Student: What surface of the target does the binder cover?

Tutor: A face of bacterial small ribosomal subunit protein bS16, formed by strands and neighbouring loops, where hydrophobic side chains lie among charged ones. Every structure and outcome here is a computational prediction, not an assay result.

Student: The target sequence is: MAVRIRLARFGAKKKPFYRVVVAESFFPRDGRFLDVVGTYDPRDKEKGLNLNLESIHQWVNRGAELTDTVRRIVKKAETSVRAEQ

The starting nanobody is: QVQLQESGGGLVQAGGSLRLSCAASGRISSINEMGWYRQAPGKERELVATIQSGGNANYADSVRGRFTIARDNAKNTVYLQMNSLNPEDTAVYYCNAVIRLSGERGYEDYWGQGTQVTVSS

Modelled complex:
Amino acid sequence: MAVRIRLARFGAKKKPFYRVVVAESFFPRDGRFLDVVGTYDPRDKEKGLNLNLESIHQWVNRGAELTDTVRRIVKKAETSVRAEQ
Amino acid sequence: QVQLQESGGGLVQAGGSLRLSCAASGRISSINEMGWYRQAPGKERELVATIQSGGNANYADSVRGRFTIARDNAKNTVYLQMNSLNPEDTAVYYCNAVIRLSGERGYEDYWGQGTQVTVSS
């Protein structure tokens, strides 16, 4: 029983937009989530990434696994926060 | 078992302002994210703004700086303050909420019926 933090596609077919969701591995992809912890618009390279990093870290501390894509965007967001402090 | 009730749409001249409201009611255990989406004639529905229960907000580029999303967690209500409206903002605006029902373990999306916003030049 794995809890994962993954992208969920949400938006138009030709204008993809993603939520960053926490889900148990047995939930259907377009079904229920345990949490929504952010949004990601790959078309907006500067402002398209909005993550609740505290919530994400709490889930990871509780054993949630990040997908490869989520790992990359979390690292990007953490770098941006550090630079702005 | 859940209803999202939208209000505040209407006709406004370019440069004007409107405030949308959406209240969630029913068998609600908790609400994670609330938001506003819009659909113009002949176009697909697009994100306008979202807000998480902790207050973190996200905006589409086209509305950033002009629109403000806010929520009142005690009333399960989300608001959209729309300033400096232009004709391209004309659309049906839909309320969205990510809700866990009483007795359920997970969250699901719920949608309102939509409210028309028309901005005349």
């Amino acid at each position: 029983m794995a809890v994962r933090i993954r992208l969920a596609r949400f938006g138009a077919k030709k204008k993809p937009f993603y939520r960053v969701v926490v889900a148990e591995s047995f939930f259907p992809r377009d079904g229920r989530f345990l949490d929504v912890v952010g949004t990601y618009d790959p078309r907006d390279k500067e402002k398209g990434l909005n993550l609740n990093l505290e919530s994400i870290h709490q889930w990871v501390n509780r054993g949630a696994e990040l997908t490869d894509t989520v790992r990359r965007i979390v690292k990007k967001a953490e770098t941006s926060v550090r630079a702005e402090q | 078992q859940v209803q999202l009730q939208e209000s505040g749409g209407g006709l406004v001249q370019a440069g004007g302002s409107l405030r949308l409201s959406c209240a969630a009611s029913g068998r609600i255990s908790s609400i994670n994210e609330m938001g506003w989406y819009r659909q113009a004639p002949g176009k697909e529905r697009e994100l306008v703004a979202t807000i998480q229960s902790g207050g973190n907000a996200n905006y589409a580029d086209s509305v950033r700086g002009r629109f403000t999303i806010a929520r009142d967690n005690a009333k399960n209500t989300v608001y959209l303050q729309m300033n400096s409206l232009n004709p391209e903002d004309t659309a049906v605006y839909y309320c969205n909420a990510v809700i866990r029902l009483s007795g359920e373990r997970g969250y699901e999306d719920y949608w309102g019926q939509g409210t028309q916003v028309t901005v005349s030049s």

Numbering runs sequentially along each chain, without an antibody scheme. How do they meet?

Tutor: Binder Glu33, Asn96 and Asp109 surround target Arg19, and Asn32 hydrogen-bonds to target Asp35. CDR3 runs along target Arg32 to Leu34, while the framework covers target Phe10 and Phe17.

Student: Is binding better after Gln52 to Phe, Asn58 to Val and Tyr107 to Ala, or not?

Tutor: Not better; it is predicted to be about unchanged. In CDR2, Phe52 gains packing on target Val36 and Thr39, but Val58 cannot hydrogen-bond to Thr39. Ala107 loses target Leu34 while keeping the backbone bond to target Phe33. Gains and losses may cancel.

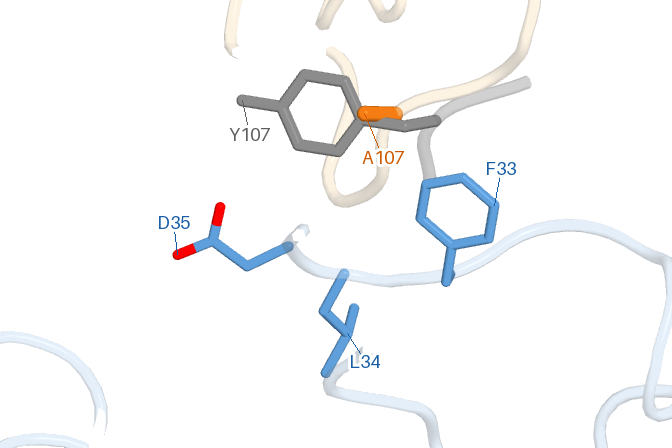
Tyr107 to Ala beside target Phe33, Leu34 and Asp35, with the old side chain gray, the new orange and target residues blue. Each close-up shows one of several predicted models, with close polar atoms joined by dashes; the text counts only contacts that most of the models share.

Student: Do Arg105 to Pro and Tyr107 to Thr compromise recognition?

Tutor: Yes, predicted recognition suffers, and no reliable complex emerges. Arg105 loses the charge that pairs with target Glu24, and proline may distort CDR3.

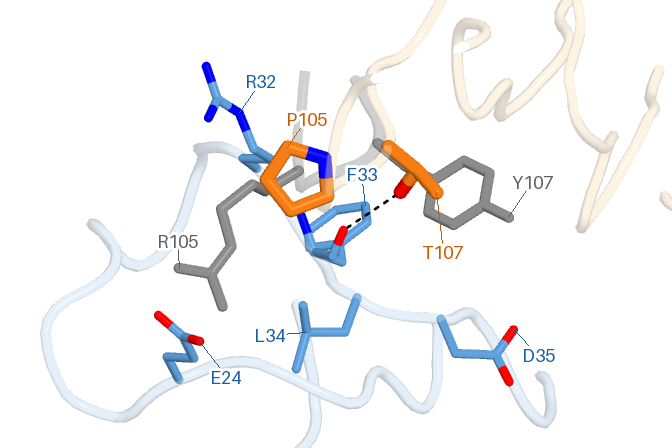
Arg105 to Pro and Tyr107 to Thr near target Glu24, Phe33 and Leu34.

Student: Can a candidate with Ala57 to Val, Val98 to Tyr and Gly106 to Tyr out-bind the best design so far?

Tutor: No, it ties in the prediction. Tyr98 hydrogen-bonds to target Arg19, Tyr106 to target Glu24, and Val57's backbone to target Asn50. But binder Glu104 and Asp109 lose their salt bridges, perhaps offsetting this.

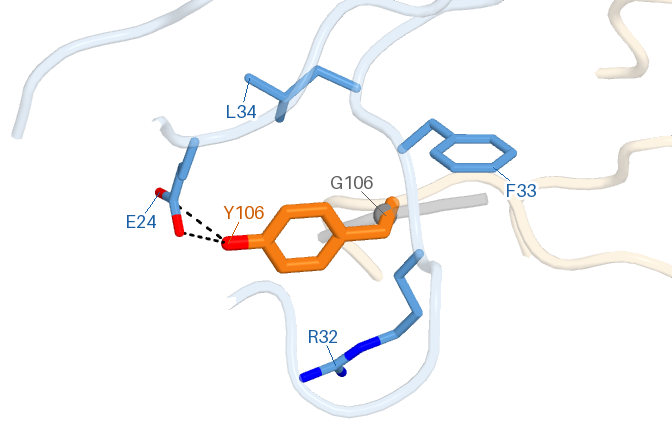
Gly106 to Tyr with target Glu24, Arg32, Phe33 and Leu34.

Student: Is binding better after Asn58 to Thr and Asn96 to Asp?

Tutor: No, computed binding is similar. Thr58 hydrogen-bonds to target Thr39 and Asn50, and Asp96 turns a hydrogen bond with target Arg19 into a salt bridge. That arginine already has acidic partners, so another may add little.

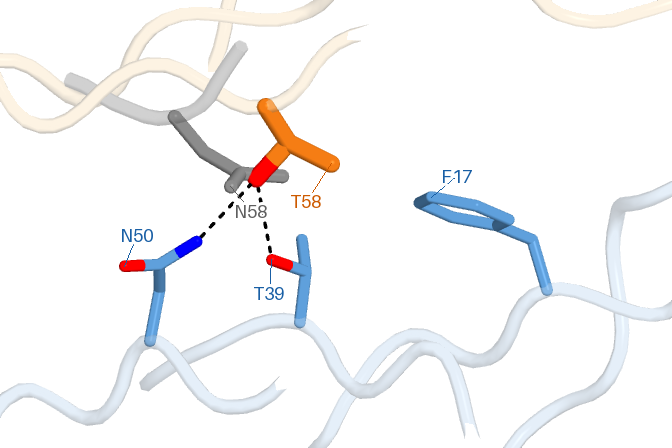
Asn58 to Thr with target Phe17, Thr39 and Asn50.

Student: Do Gln52 to Tyr, Asn96 to Thr and Gly106 to Val compromise recognition?

Tutor: No, it appears unaffected in the model. Tyr52 settles against target Val36, and Val106 against target Phe27, Arg32 and Phe33, while Thr96 lets go of target Arg19. Packing seems to replace polar contact without net gain.

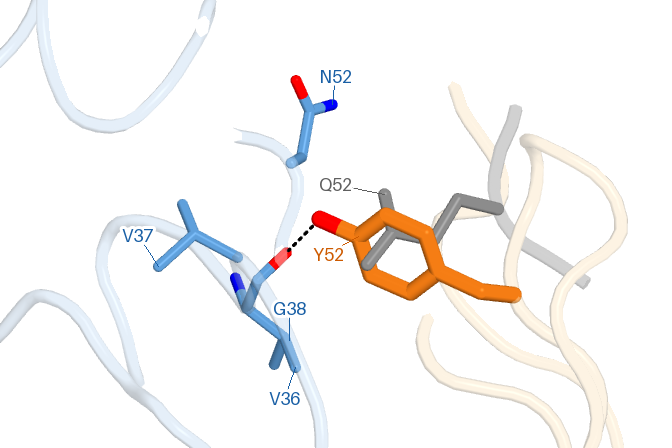
Gln52 to Tyr beside target Val36, Val37, Gly38 and Asn52.

Student: Can Asn32 to Tyr, Asn58 to Arg and Asn96 to Arg beat the best design so far?

Tutor: No, the candidate is predicted to fall short, with no dependable placement. All these asparagines make hydrogen bonds, and Arg96 would put positive charge beside target Arg19. The blame cannot be apportioned.

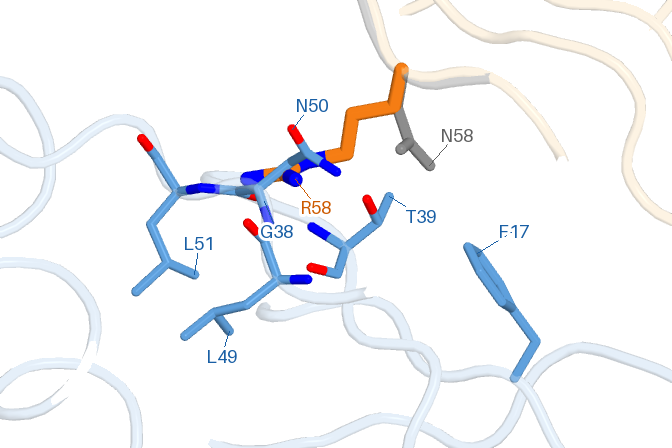
Asn58 to Arg, laid onto the earlier pose, near target Phe17, Thr39 and Asn50.

Student: Is binding better after Glu104 to Val alone?

Tutor: Not better; the prediction hardly moves. Valine rests against target Arg32 where glutamate forms a salt bridge. That bridge seems dispensable, perhaps because binder Glu108 also pairs with the arginine.

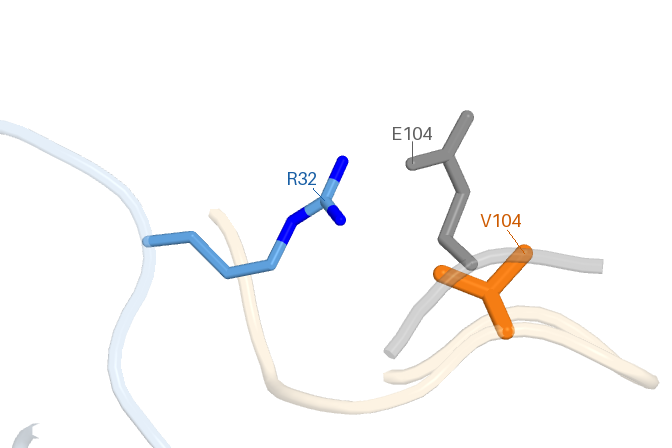
Glu104 to Val beside target Arg32.

Student: Do Asn58 to Val, Val98 to Ile and Tyr107 to Phe compromise recognition?

Tutor: No, modelled recognition holds level. Ile98 fits more closely against target Arg19, Phe33 and Val36, and Phe107 keeps tyrosine's contacts. However, Val58 forfeits the hydrogen bond to target Thr39, and binder Trp111 leaves target Phe10.

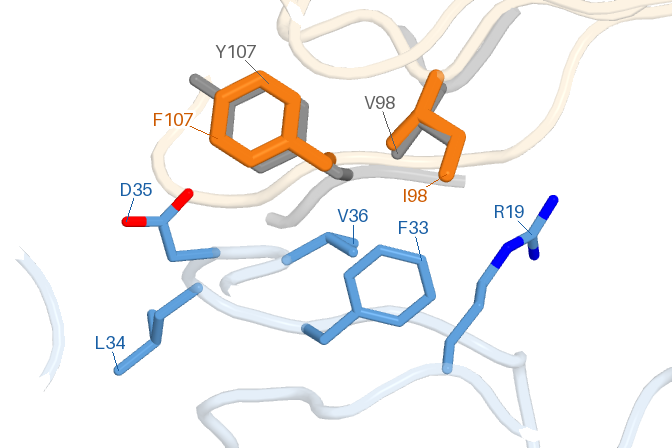
Val98 to Ile and Tyr107 to Phe along target Arg19 and Phe33 to Val36.

Student: Can the Asn32 to Gly candidate out-bind the best design so far?

Tutor: No, it falls short, and the prediction finds no convincing pose. Glycine removes the side chain facing target Asp35 and Val36, and may loosen CDR1. This lone substitution suggests that Asn32 matters.

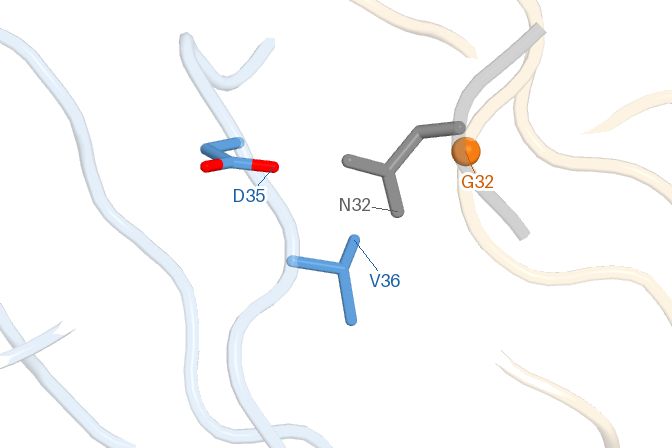
Asn32 to Gly near target Asp35 and Val36.

Student: Is binding better after Asn56 to Asp, Glu108 to Ala and Asp109 to Leu?

Tutor: No, it is predicted to be worse, with the docking uncertain. Asn56 has no steady contact, but Glu108 and Asp109 pair with target Arg32 and Arg19. Removing both charges plausibly costs too much.

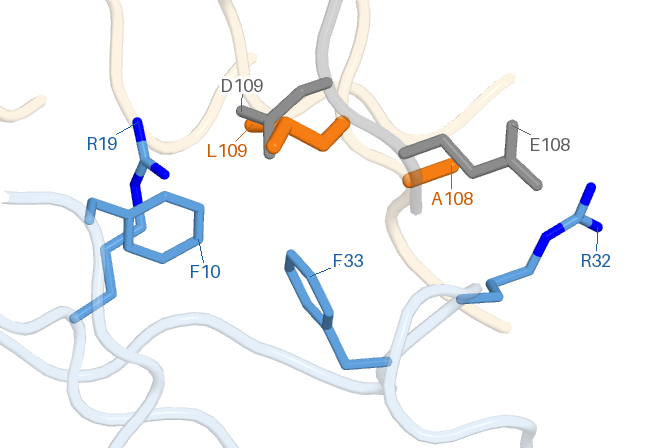
Glu108 to Ala and Asp109 to Leu near target Phe10, Arg19 and Arg32.

Student: Do Thr50 to Leu, Asn58 to Met and Asp109 to Trp compromise recognition?

Tutor: Yes, predicted recognition is compromised, leaving no trustworthy pose. Polar links to target Thr39 and Arg19 give way to larger hydrophobic groups, which may crowd the interface.

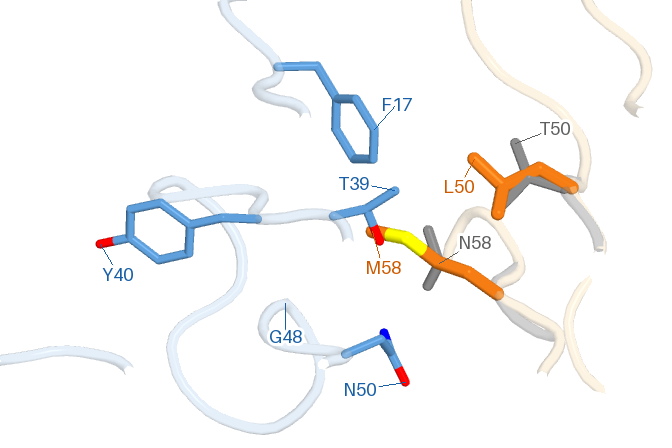
Thr50 to Leu and Asn58 to Met, laid onto the earlier pose, near target Phe17, Thr39 and Asn50.

Student: Can Thr50 to Leu, Arg105 to Ser and Asp109 to Thr beat the best design so far?

Tutor: No, the prediction is a tie. Leu50 packs against target Thr39, while the salt bridges from positions 105 and 109 to target Glu24 and Arg19 vanish. Neither seems essential, so the earlier setbacks probably involve more than losing one of them.

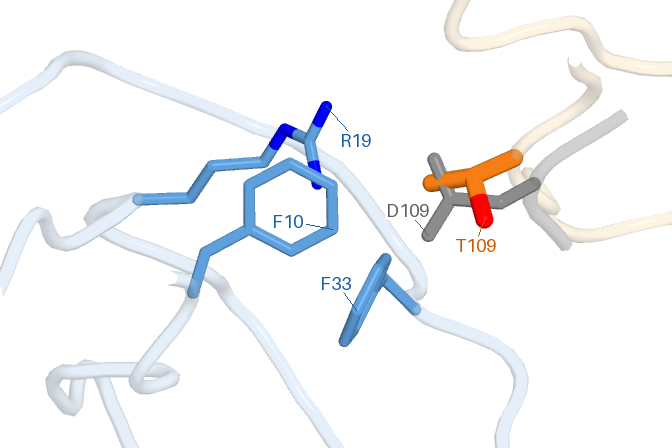
Asp109 to Thr near target Phe10, Arg19 and Phe33.

Student: Is binding better after Gln52 to Met and Gly106 to Phe?

Tutor: Better, yes, as predicted binding goes. Met52 lies against target Val36, which glutamine misses, and Phe106 spreads over target Glu24, Arg32, Phe33 and Leu34, where glycine offers almost nothing. Filling these gaps probably helps, though similar packing earlier only ties. Both substitutions carry forward.

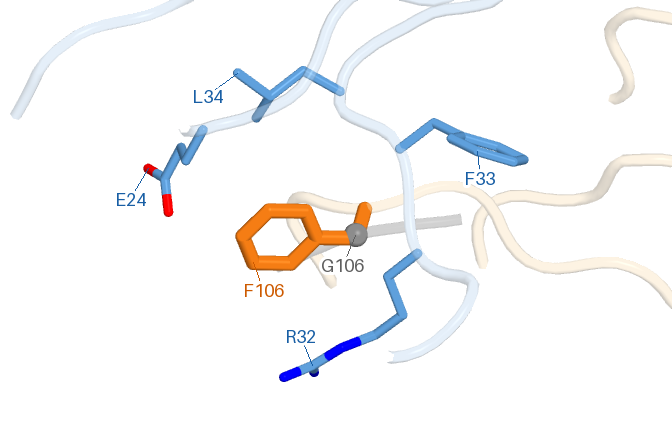
Gly106 to Phe with target Glu24, Arg32, Phe33 and Leu34.

Student: Do Asn56 to Ser, Asn58 to Tyr and Phe106 to Tyr compromise recognition?

Tutor: No, predicted recognition improves. Ser56 eases away from target Asn50. Tyr58 trades bonds to target Thr39 and Asn50 for bonds to target Asp41 and Asp44, its ring still covering Phe17. Tyr106 adds a hydrogen bond to target Glu24. Hydroxyls reaching acids may explain the gain, and this candidate becomes the best design so far.

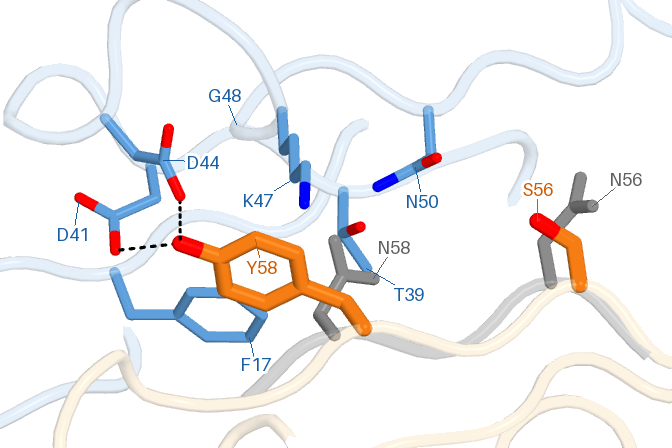
Asn56 to Ser and Asn58 to Tyr near target Phe17, Asp41, Asp44 and Asn50.

Student: Can Glu33 to Gln, Asn96 to Val and Asp109 to Met out-bind it?

Tutor: No, the candidate is predicted to fall far short. Target Arg19 loses its salt bridges and its bond to Asn96, although Gln33 still hydrogen-bonds to it. Binder Tyr37 also leaves target Phe10. Stripping so much from the arginine at once is the likely cost.

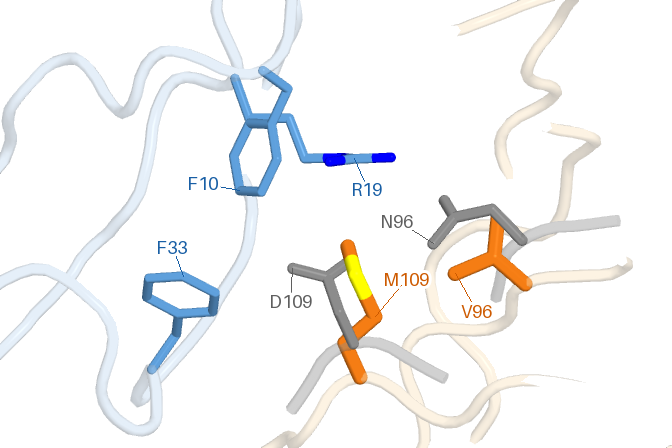
Asn96 to Val and Asp109 to Met near target Phe10, Arg19 and Phe33.

Student: Is binding better after Val98 to Ile, Tyr106 to Gly and Glu108 to Tyr?

Tutor: No, computed binding is worse. Ile98 packs more closely and Tyr108 reaches target Gly31, but Gly106 surrenders the ring's packing and its bond to target Glu24. Contact with target Phe10 also thins. Emptying position 106 probably contributes.

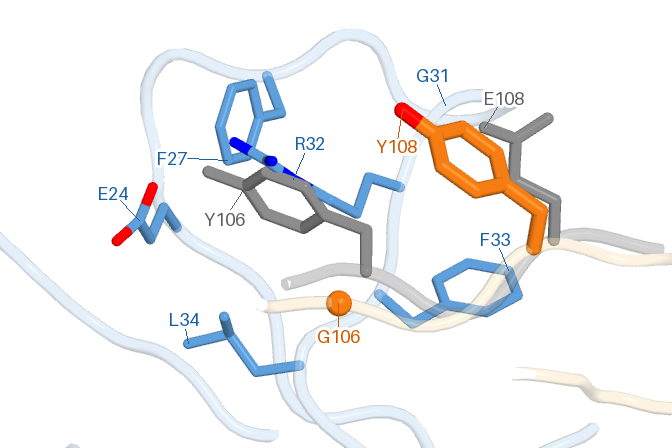
Tyr106 to Gly and Glu108 to Tyr near target Glu24, Gly31, Arg32 and Phe33.

Student: Does Glu33 to Met compromise recognition?

Tutor: No, it improves in the prediction, and Met33 is kept. A salt bridge with target Arg19 becomes packing against Arg19 and Thr39. Burying a carboxylate is costly, so methionine may suit this spot better while binder Asp109 still supplies the countercharge.

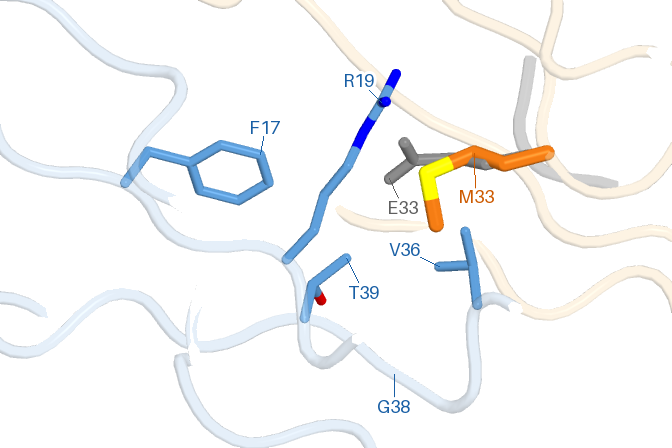
Glu33 to Met with target Arg19, Val36 and Thr39.

Student: Can Thr50 to Phe, Tyr107 to Lys and Asp109 to Glu beat the best design so far?

Tutor: No, predicted binding falls far short. Phe50 adds packing on target Phe10 and Thr39, and Glu109 still pairs with target Arg19. Lys107 gains a salt bridge to target Asp35 but stops packing on Phe33 and Leu34. Binder Met33 loses target Thr39, possibly crowded by Phe50, yet the contacts hardly explain so large a drop.

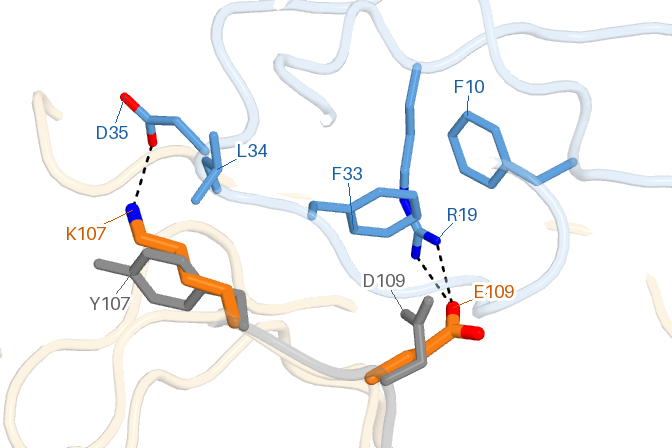
Tyr107 to Lys and Asp109 to Glu near target Arg19, Phe33, Leu34 and Asp35.

Student: Is binding better after Tyr106 to Glu, Tyr107 to Ser and Asp109 to Glu?

Tutor: Better, yes, by prediction, and all are kept. Glu106 swaps broad ring packing for a salt bridge with target Arg32, still touching Phe27. Ser107 keeps the backbone bond to target Phe33 and adds bonds to the Leu34 backbone. Binder Asn32 gains bonds to target Asn52 and Ser55. Glu109 again pairs with target Arg19, which suggests Phe50 or Lys107 causes the previous drop.

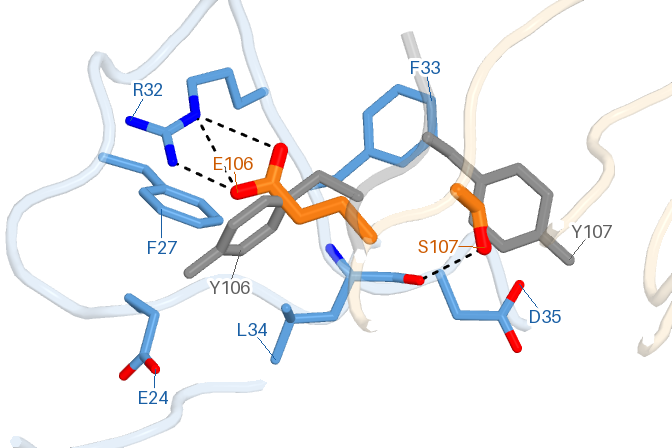
Tyr106 to Glu and Tyr107 to Ser near target Phe27, Arg32, Phe33 and Leu34.

Student: Which design is best overall?

Tutor: That last candidate, predicted to bind far better than the start, with a confidently modelled interface. It carries Met33, Met52, Ser56, Tyr58, Glu106, Ser107 and Glu109.

Its sequence is: QVQLQESGGGLVQAGGSLRLSCAASGRISSINMMGWYRQAPGKERELVATIMSGGSAYYADSVRGRFTIARDNAKNTVYLQMNSLNPEDTAVYYCNAVIRLSGERESEEYWGQGTQVTVSS

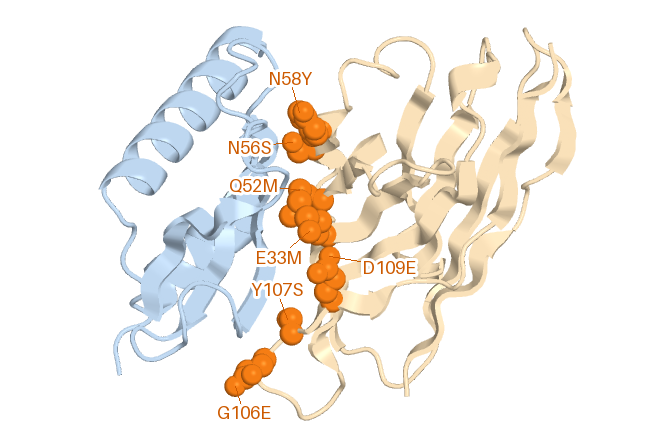
The final complex, target pale blue and binder pale orange, with side chains that differ from the start as orange spheres.

Student: So what does this target want from a binder?

Tutor: The predictions favor Asn32 for hydrogen bonds around target Asp35, and methionine packing on target Arg19 from position 33, with an acid nearby at 109. They favor Tyr58 spanning target Phe17 and Asp41, Met52 against the adjoining strands, and framework Tyr37 and Leu47 on target Phe10 and Phe17. Position 106 does well with a ring or an acid against target Arg32, and 107 can be small and polar, pairing with the target backbone at Phe33 and Leu34. Most of these preferences come from grouped substitutions, so individual credit is uncertain.

The predictions argue against glycine at 32 or stripping several polar partners from target Arg19 together and, less certainly, against Pro105, Arg96, or Phe50 combined with Lys107.